The target was a DUF1488 domain-containing protein from Burkholderiales.

Target sequence: MMAIHFPRRPGVYTINTTVAFPAQLNGFDVICEIAVEAPQDHFGASSASGPNLVAAFEANRAMIEVIAREKLPQRAPAGRCVLESADF

Starting binder sequence: RRRLRELYEKFEYMMSRLAALEEYLKERVGDDEAVEVLIRQLYSIVSRWFFDELQRISAEEARQ

Computed backbone of the complex, before any changes:
């Protein structure tokens, strides 16, 4: 069984117009990011400002983490997992 | 702003160097479980460092 955990640390807006959040895969730290279009397309973010994106991310974090859990095994070997609108 | 850009440049550089190292080791050593674990540990160290710094800088900027 693959062990995936999401630490309870606030998401952080990045210069790549994503919200970054941490994950752990089998005890190895991995950075997850969600691209701005996903919150706008699926979670009701009306603007791309950093605070609005982080707020939309935190409000929908449980669902985002479900999708991230599904994608991490394939995307995480390089220490980074980027989610896009198409993943939802 | 400049601090975040510098952080990202360092992160991308380190990840690029790790990716190059990973490819080199796989070419020379092939599939080796111990080598794979060490490579994953290196990626993990860089990833934790990056998020810790990202959060720290973002918190400092929010106070200004």
């Amino acid at each position: 069984m693959m062990a995936i955990h999401f630490p309870r640390r606030p998401g952080v807006y990045t210069i790549n117009t994503t919200v970054a959040f941490p994950a752990q895969l089998n005890g190895f730290d991995v950075i997850c990011e969600i691209a701005v279009e996903a919150p706008q397309d699926h979670f009701g973010a009306s603007s791309a400002s950093g605070p609005n994106l982080v707020a939309a991310f935190e409000a929908n974090r449980a669902m985002i983490e479900v999708i991230a859990r599904e994608k991490l095994p394939q995307r995480a070997p390089a220490g980074r997992c980027v989610l896009e609108s198409a993943d939802f | 702003r400049r601090r975040l850009r510098e952080l990202y440049e360092k992160f991308e550089y380190m990840m690029s160097r790790l990716a190059a190292l990973e490819e080199y080791l796989k070419e020379r050593v092939g599939d080796d479980e111990a080598v794979e674990v060490l490579i994953r540990q290196l990626y993990s160290i860089v990833s934790r460092w990056f998020f810790d710094e990202l959060q720290r800088i973002s918190a400092e900027e929010a106070r200004q």

All structures and changes in binding described here were computed, not measured.

Round 1 made the binder substitutions M15->W, R48->I and Q55->M, and predicted affinity decreased sharply. M15 had rested against target G79, R48 had formed a salt bridge with target D29, and Q55 had hydrogen-bonded to target R9. The variant could not be placed reliably, so its contacts were unknown.

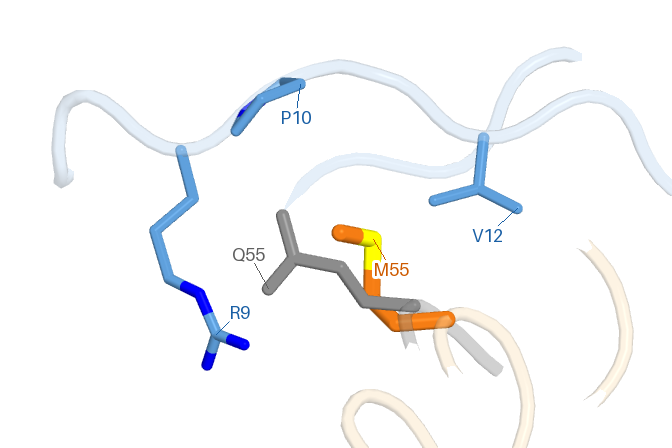
Q55->M, with the old side chain in gray, the new one in orange and target R9, P10 and V12 in blue. Throughout, dashed lines are the polar contacts of just the one model drawn; only those that persist from model to model count as bonds in the text.

In round 2, F11->Y with F51->L was predicted to be damaging. Y11 kept the contact with target R80 and added I31. F51 had touched target R9, V12, A20, F21, P22 and I31, whereas leucine reached only P22 and I31, suggesting that it was too small for this largely nonpolar patch.

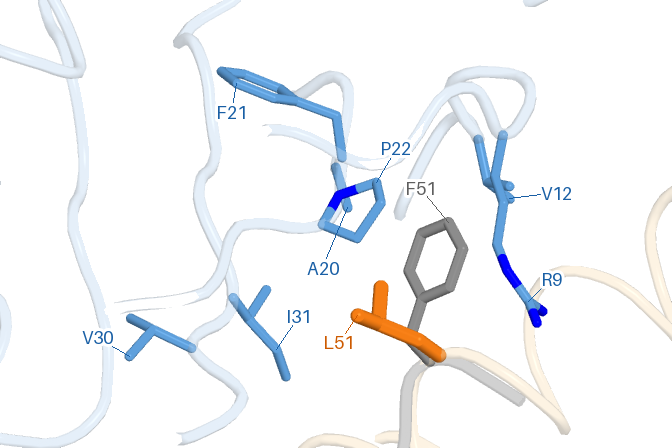
F51->L among target R9, V12, A20, F21, P22 and I31.

Round 3 paired R40->A with F51->L, and the modelled interaction got much weaker. R40 had lain against target F28 and hydrogen-bonded to the backbone of P77, a bond that an alanine side chain cannot make. No dependable model of the complex emerged.

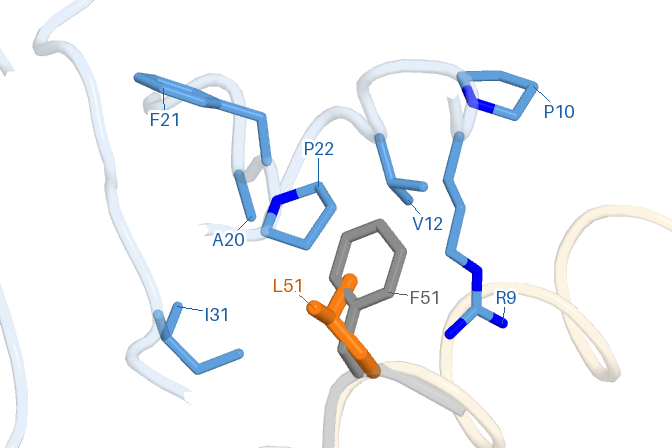
F51->L beside target V12, A20, F21, P22 and I31.

Q41->R and R48->E, in round 4, were expected to reduce affinity. Position 41 still touched target F28. At position 48, however, the salt bridge to target D29 gave way to two neighbouring negative charges, a likely source of repulsion.

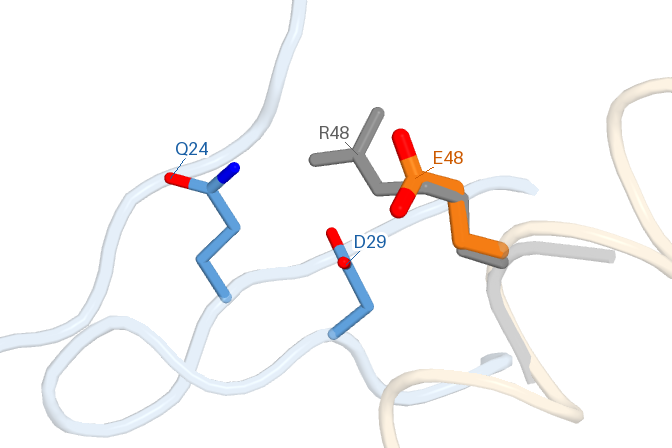
R48->E near target Q24 and D29.

Round 5 combined R40->I with F51->L and was predicted to destabilize the complex severely. As in round 3, the binding geometry was uncertain. Disturbing the contacts around target F28 and target P22 together may have been more than the interface could absorb.

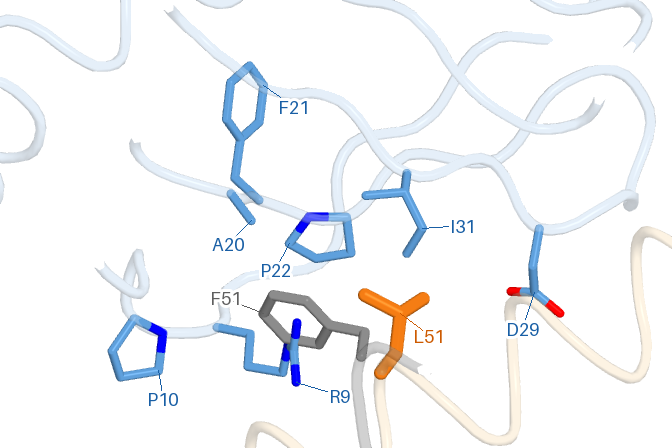
F51->L with target R9, A20, F21, P22 and I31.

In round 6, E12->D and Q41->N were predicted to be tolerated. The shorter side chains lost the salt bridge to target R80 and most of the contact with target F28, respectively, which suggested that neither interaction was essential.

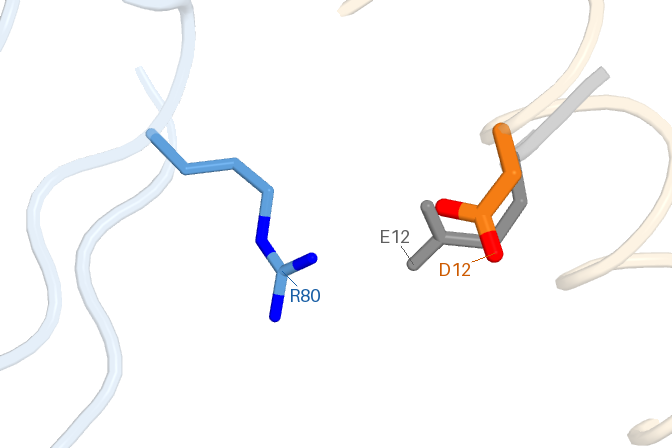
E12->D next to target R80.

Round 7 tried F11->Y with R48->Q, and predicted affinity decreased. Y11 stayed against target R80, while neutral Q48 touched target D29 without a salt bridge. Hydrogen bonds from binder R40 and S47 to the target backbone also disappeared, so the missing charge was only one possible cause.

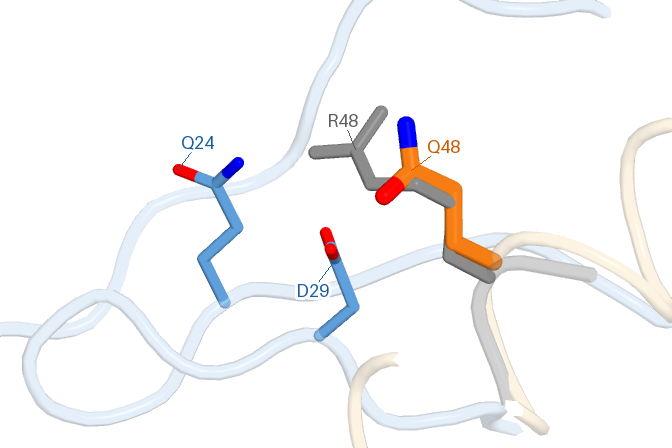
R48->Q near target Q24 and D29.

Y8->F and Y43->K left predicted affinity about the same in round 8. F8 preserved the contacts with target T14, I15 and N16, implying little need for the hydroxyl. K43 exchanged packing against target A78 and G79 for a hydrogen bond to the P77 backbone, while binder R40 lost its own bond there.

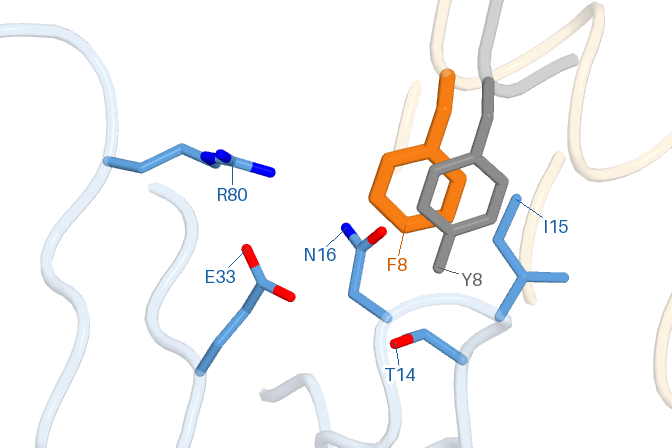
Y8->F alongside target T14, I15 and N16.

Round 9 introduced S44->R, R48->K and F51->L, which were predicted to be highly damaging. S44 had sat against target F28 and hydrogen-bonded to both the backbone and side chain of D29. Arginine may have been too bulky there, but without a trustworthy structure its effect could not be separated from the others.

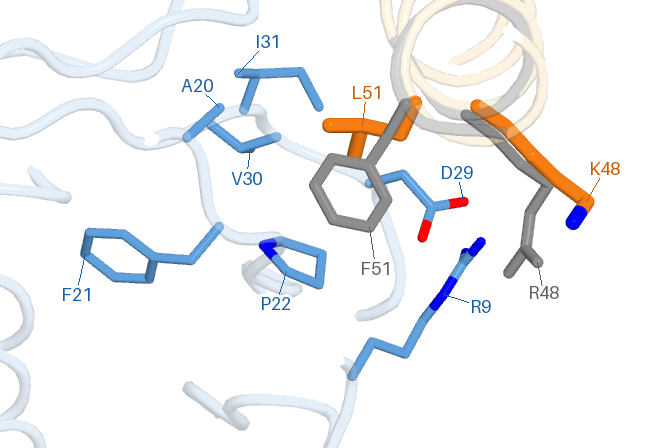
F51->L and R48->K, laid onto the earlier design's pose, with target F21, P22, D29 and I31.

With Y43->Q and F51->L in round 10, the modelled interaction got weaker. Q43 gave up the tyrosine's packing against target A78 and G79, and L51 again reached only target P22 and I31. The loss of aromatic surface was a plausible cause. The starting sequence remained the best design so far.

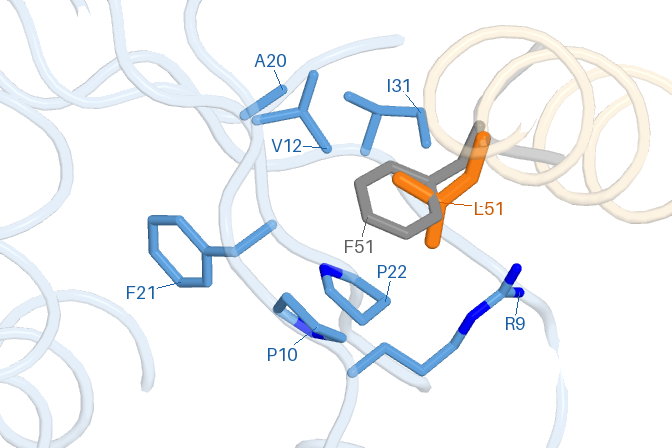
F51->L facing target R9, V12, F21, P22 and I31.

Round 11 made Q41->G and S47->N, and predicted affinity increased. G41 hardly reached target F28. N47 retained the contacts with target V30 and I31 and hydrogen-bonded to the backbone of D29 instead of G79. Its longer amide may have suited the exposed backbone of this target strand, although neither substitution was tested alone. Both were carried forward.

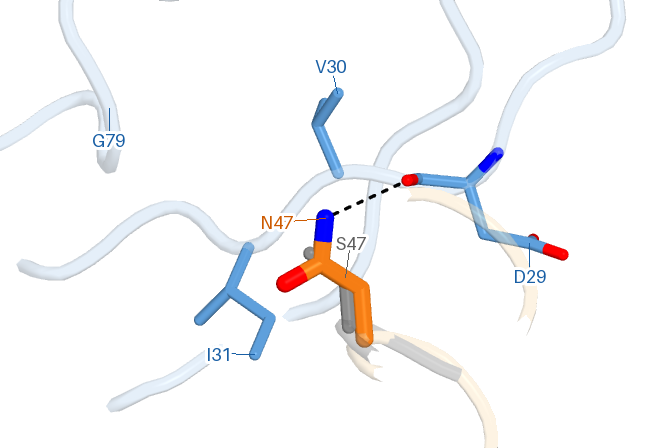
S47->N beside target D29, V30, I31 and G79.

In round 12, F50->Y and Q55->E were predicted to be advantageous, and both were kept. Y50 only grazed target T14 and I31, whereas E55 turned a hydrogen bond with target R9 into a salt bridge. Because binder D52 already paired with that arginine, a second carboxylate plausibly improved the charge match.

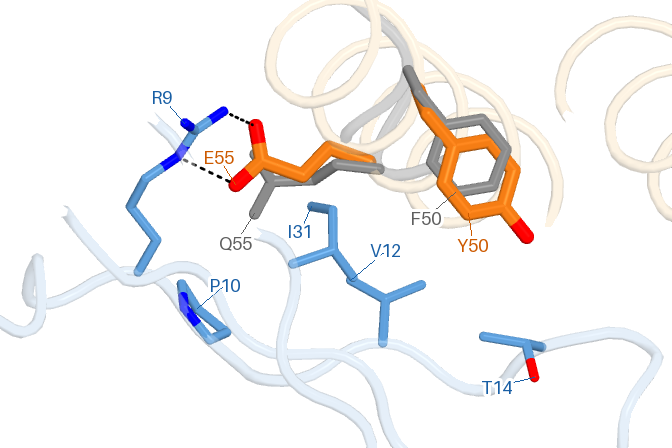
Q55->E and F50->Y with target R9, V12, T14 and I31.

Y50->K and L54->I, in round 13, were expected to reduce affinity greatly relative to the best design so far. K50 touched target I31 and gained a salt bridge with E33, while I54 kept target V12 but lost T14. These modest contact changes did not explain so large a decline.

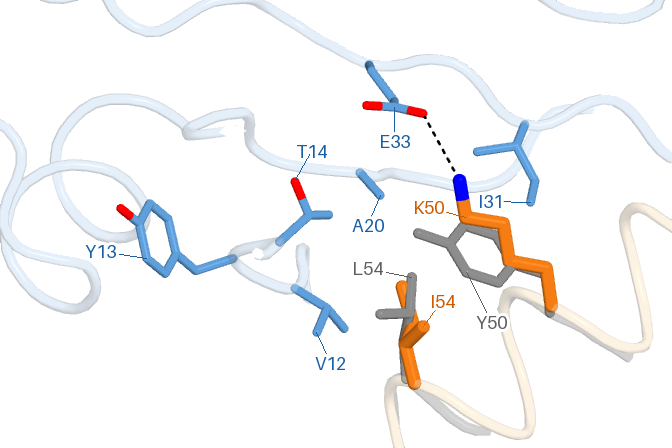
L54->I and Y50->K near target V12, T14, I31 and E33.

Round 14 brought Y8->R and M15->L, which were predicted to stabilize the complex and were retained. R8 held on to target I15 and N16 and added a salt bridge with E33, perhaps outweighing its closeness to the positive target R80. L15 touched target G79 as methionine had, and the hydrogen bond from binder N47 moved to the backbone of target I31.

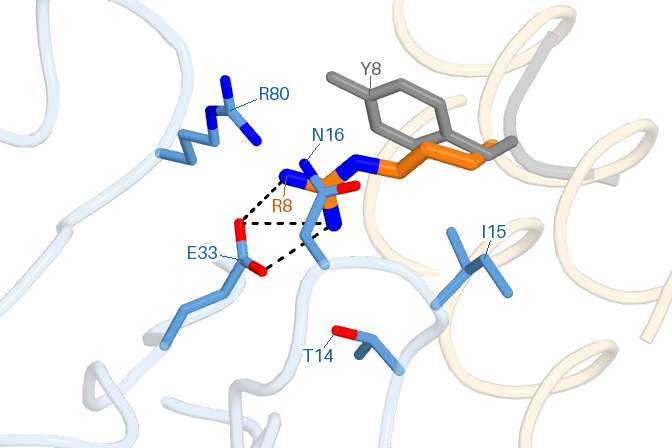
Y8->R among target I15, N16, E33 and R80.

In round 15, E22->K with R48->I decreased predicted affinity. K22 gained a hydrogen bond to the backbone of target P77, which glutamate had scarcely reached, but binder R40 lost its bond there. I48 still touched target D29 without pairing with its charge, again suggesting that arginine suited this position.

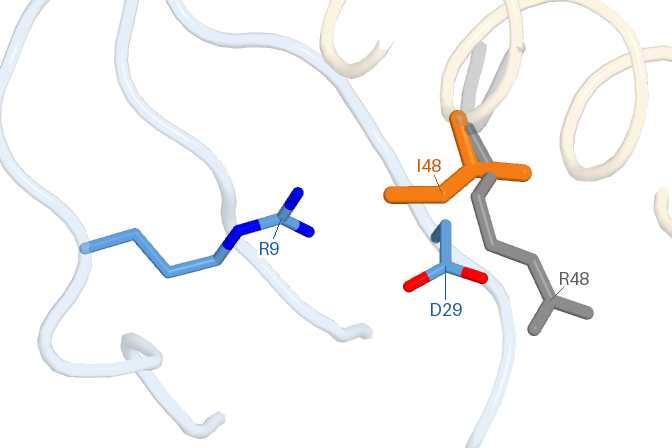
R48->I with target R9 and D29.

Round 16 combined E22->K, R40->M and Y43->F, and the modelled interaction got stronger. K22 bonded to the backbone of target P77, as R40 had done. M40 kept target F28 and added A76, and F43 kept target G79 and added A78. Lysine may thus have taken over the polar role, freeing position 40 for nonpolar packing. All three entered the best design so far.

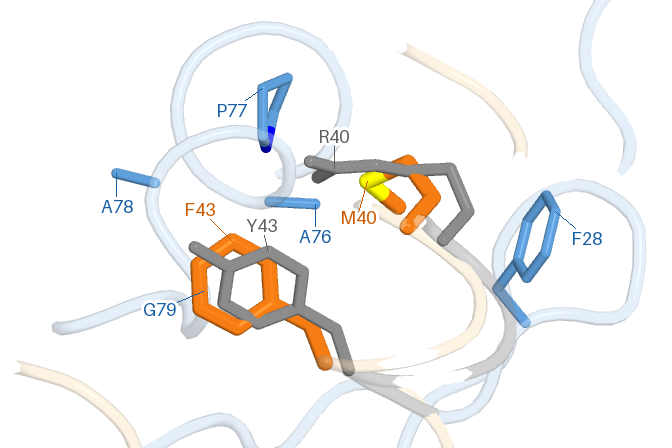
R40->M and Y43->F against target F28, A76, P77, A78 and G79.

R1->S and S58->T, in round 17, were expected to enhance affinity, and both were adopted. Position 1 only brushed target I15 before and after. T58 made fuller contact with target V12 than serine had, so its extra methyl group may have helped, even as binder F11 and L54 lost touch with target R80 and T14, respectively.

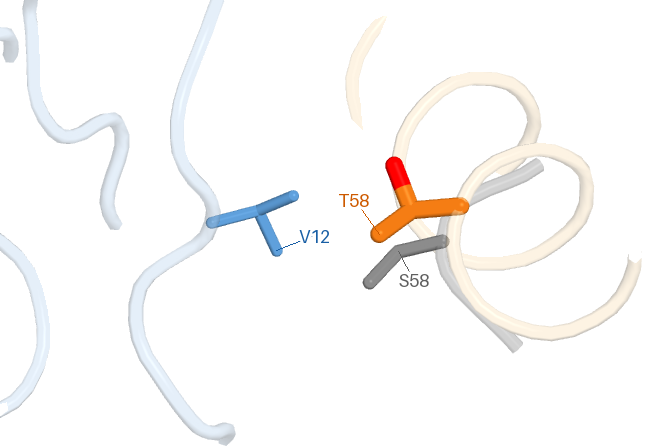
S58->T next to target V12.

Round 18 tested E12->K and M40->I, a pair predicted to be damaging. Reversing the charge at position 12 removed the salt bridge with target R80, and I40 touched target F28 but not A76. Since losing that bridge had been tolerated in round 6, the added positive charge or the shorter reach of isoleucine seemed the likelier cause.

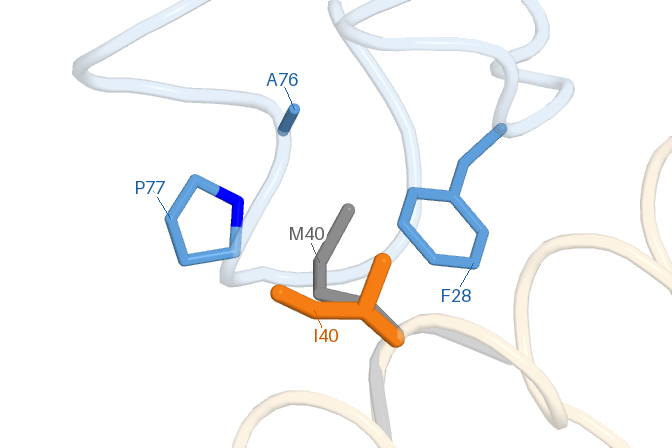
M40->I near target F28, A76 and P77.

In round 19, K22->I and N47->I were predicted to destabilize the complex strongly. I22 lost the hydrogen bond to target P77 and made no lasting contact. I47 lay against target D29, V30, I31 and G79, but could not replace the asparagine's bonds to the backbone of I31 and G79. Nonpolar contact apparently did not compensate for the lost hydrogen bonds.

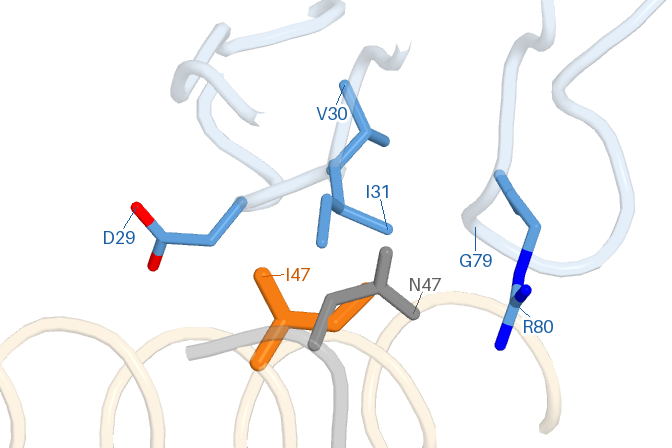
N47->I beside target D29, V30, I31 and G79.

The best design overall was that of round 17, with a predicted affinity far above the starting binder's. It carried R1->S, Y8->R, M15->L, E22->K, R40->M, Q41->G, Y43->F, S47->N, F50->Y, Q55->E and S58->T.

Final binder sequence: SRRLRELREKFEYMLSRLAALKEYLKERVGDDEAVEVLIMGLFSIVNRWYFDELERITAEEARQ

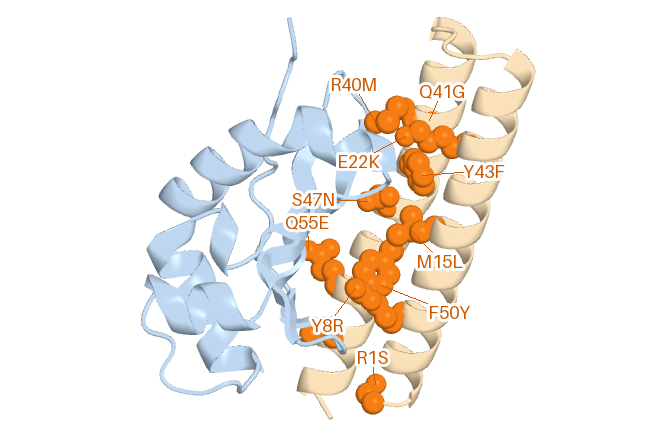
The final complex, with the target in pale blue, the binder in pale orange and side chains that differ from the start as orange spheres.

Because substitutions always came in groups, the preferences of single positions remained inferences. The predictions favored an interface carried mainly by the binder's second helix, with aromatic F51 on the target patch around A20, F21, P22 and I31. Nonpolar binder M40 and F43 covered target F28, A76, A78 and G79, while binder L54 and T58 met target V12. Compact polar side chains, binder S44 and N47, hydrogen-bonded to the target backbone, as did K22 from the first helix.

The predictions also favored complementary charges: binder D52 and E55 at target R9, binder R8 at target E33, and, less critically, binder E12 at target R80. Binder R48 was best left beside target D29, although the final model showed contact there without a salt bridge. They disfavored designs with leucine at binder position 51, isoleucine at 40, or an acidic or neutral residue at 48, as well as those combining K50 with I54 or replacing both hydrogen-bonding residues at 22 and 47 with isoleucine.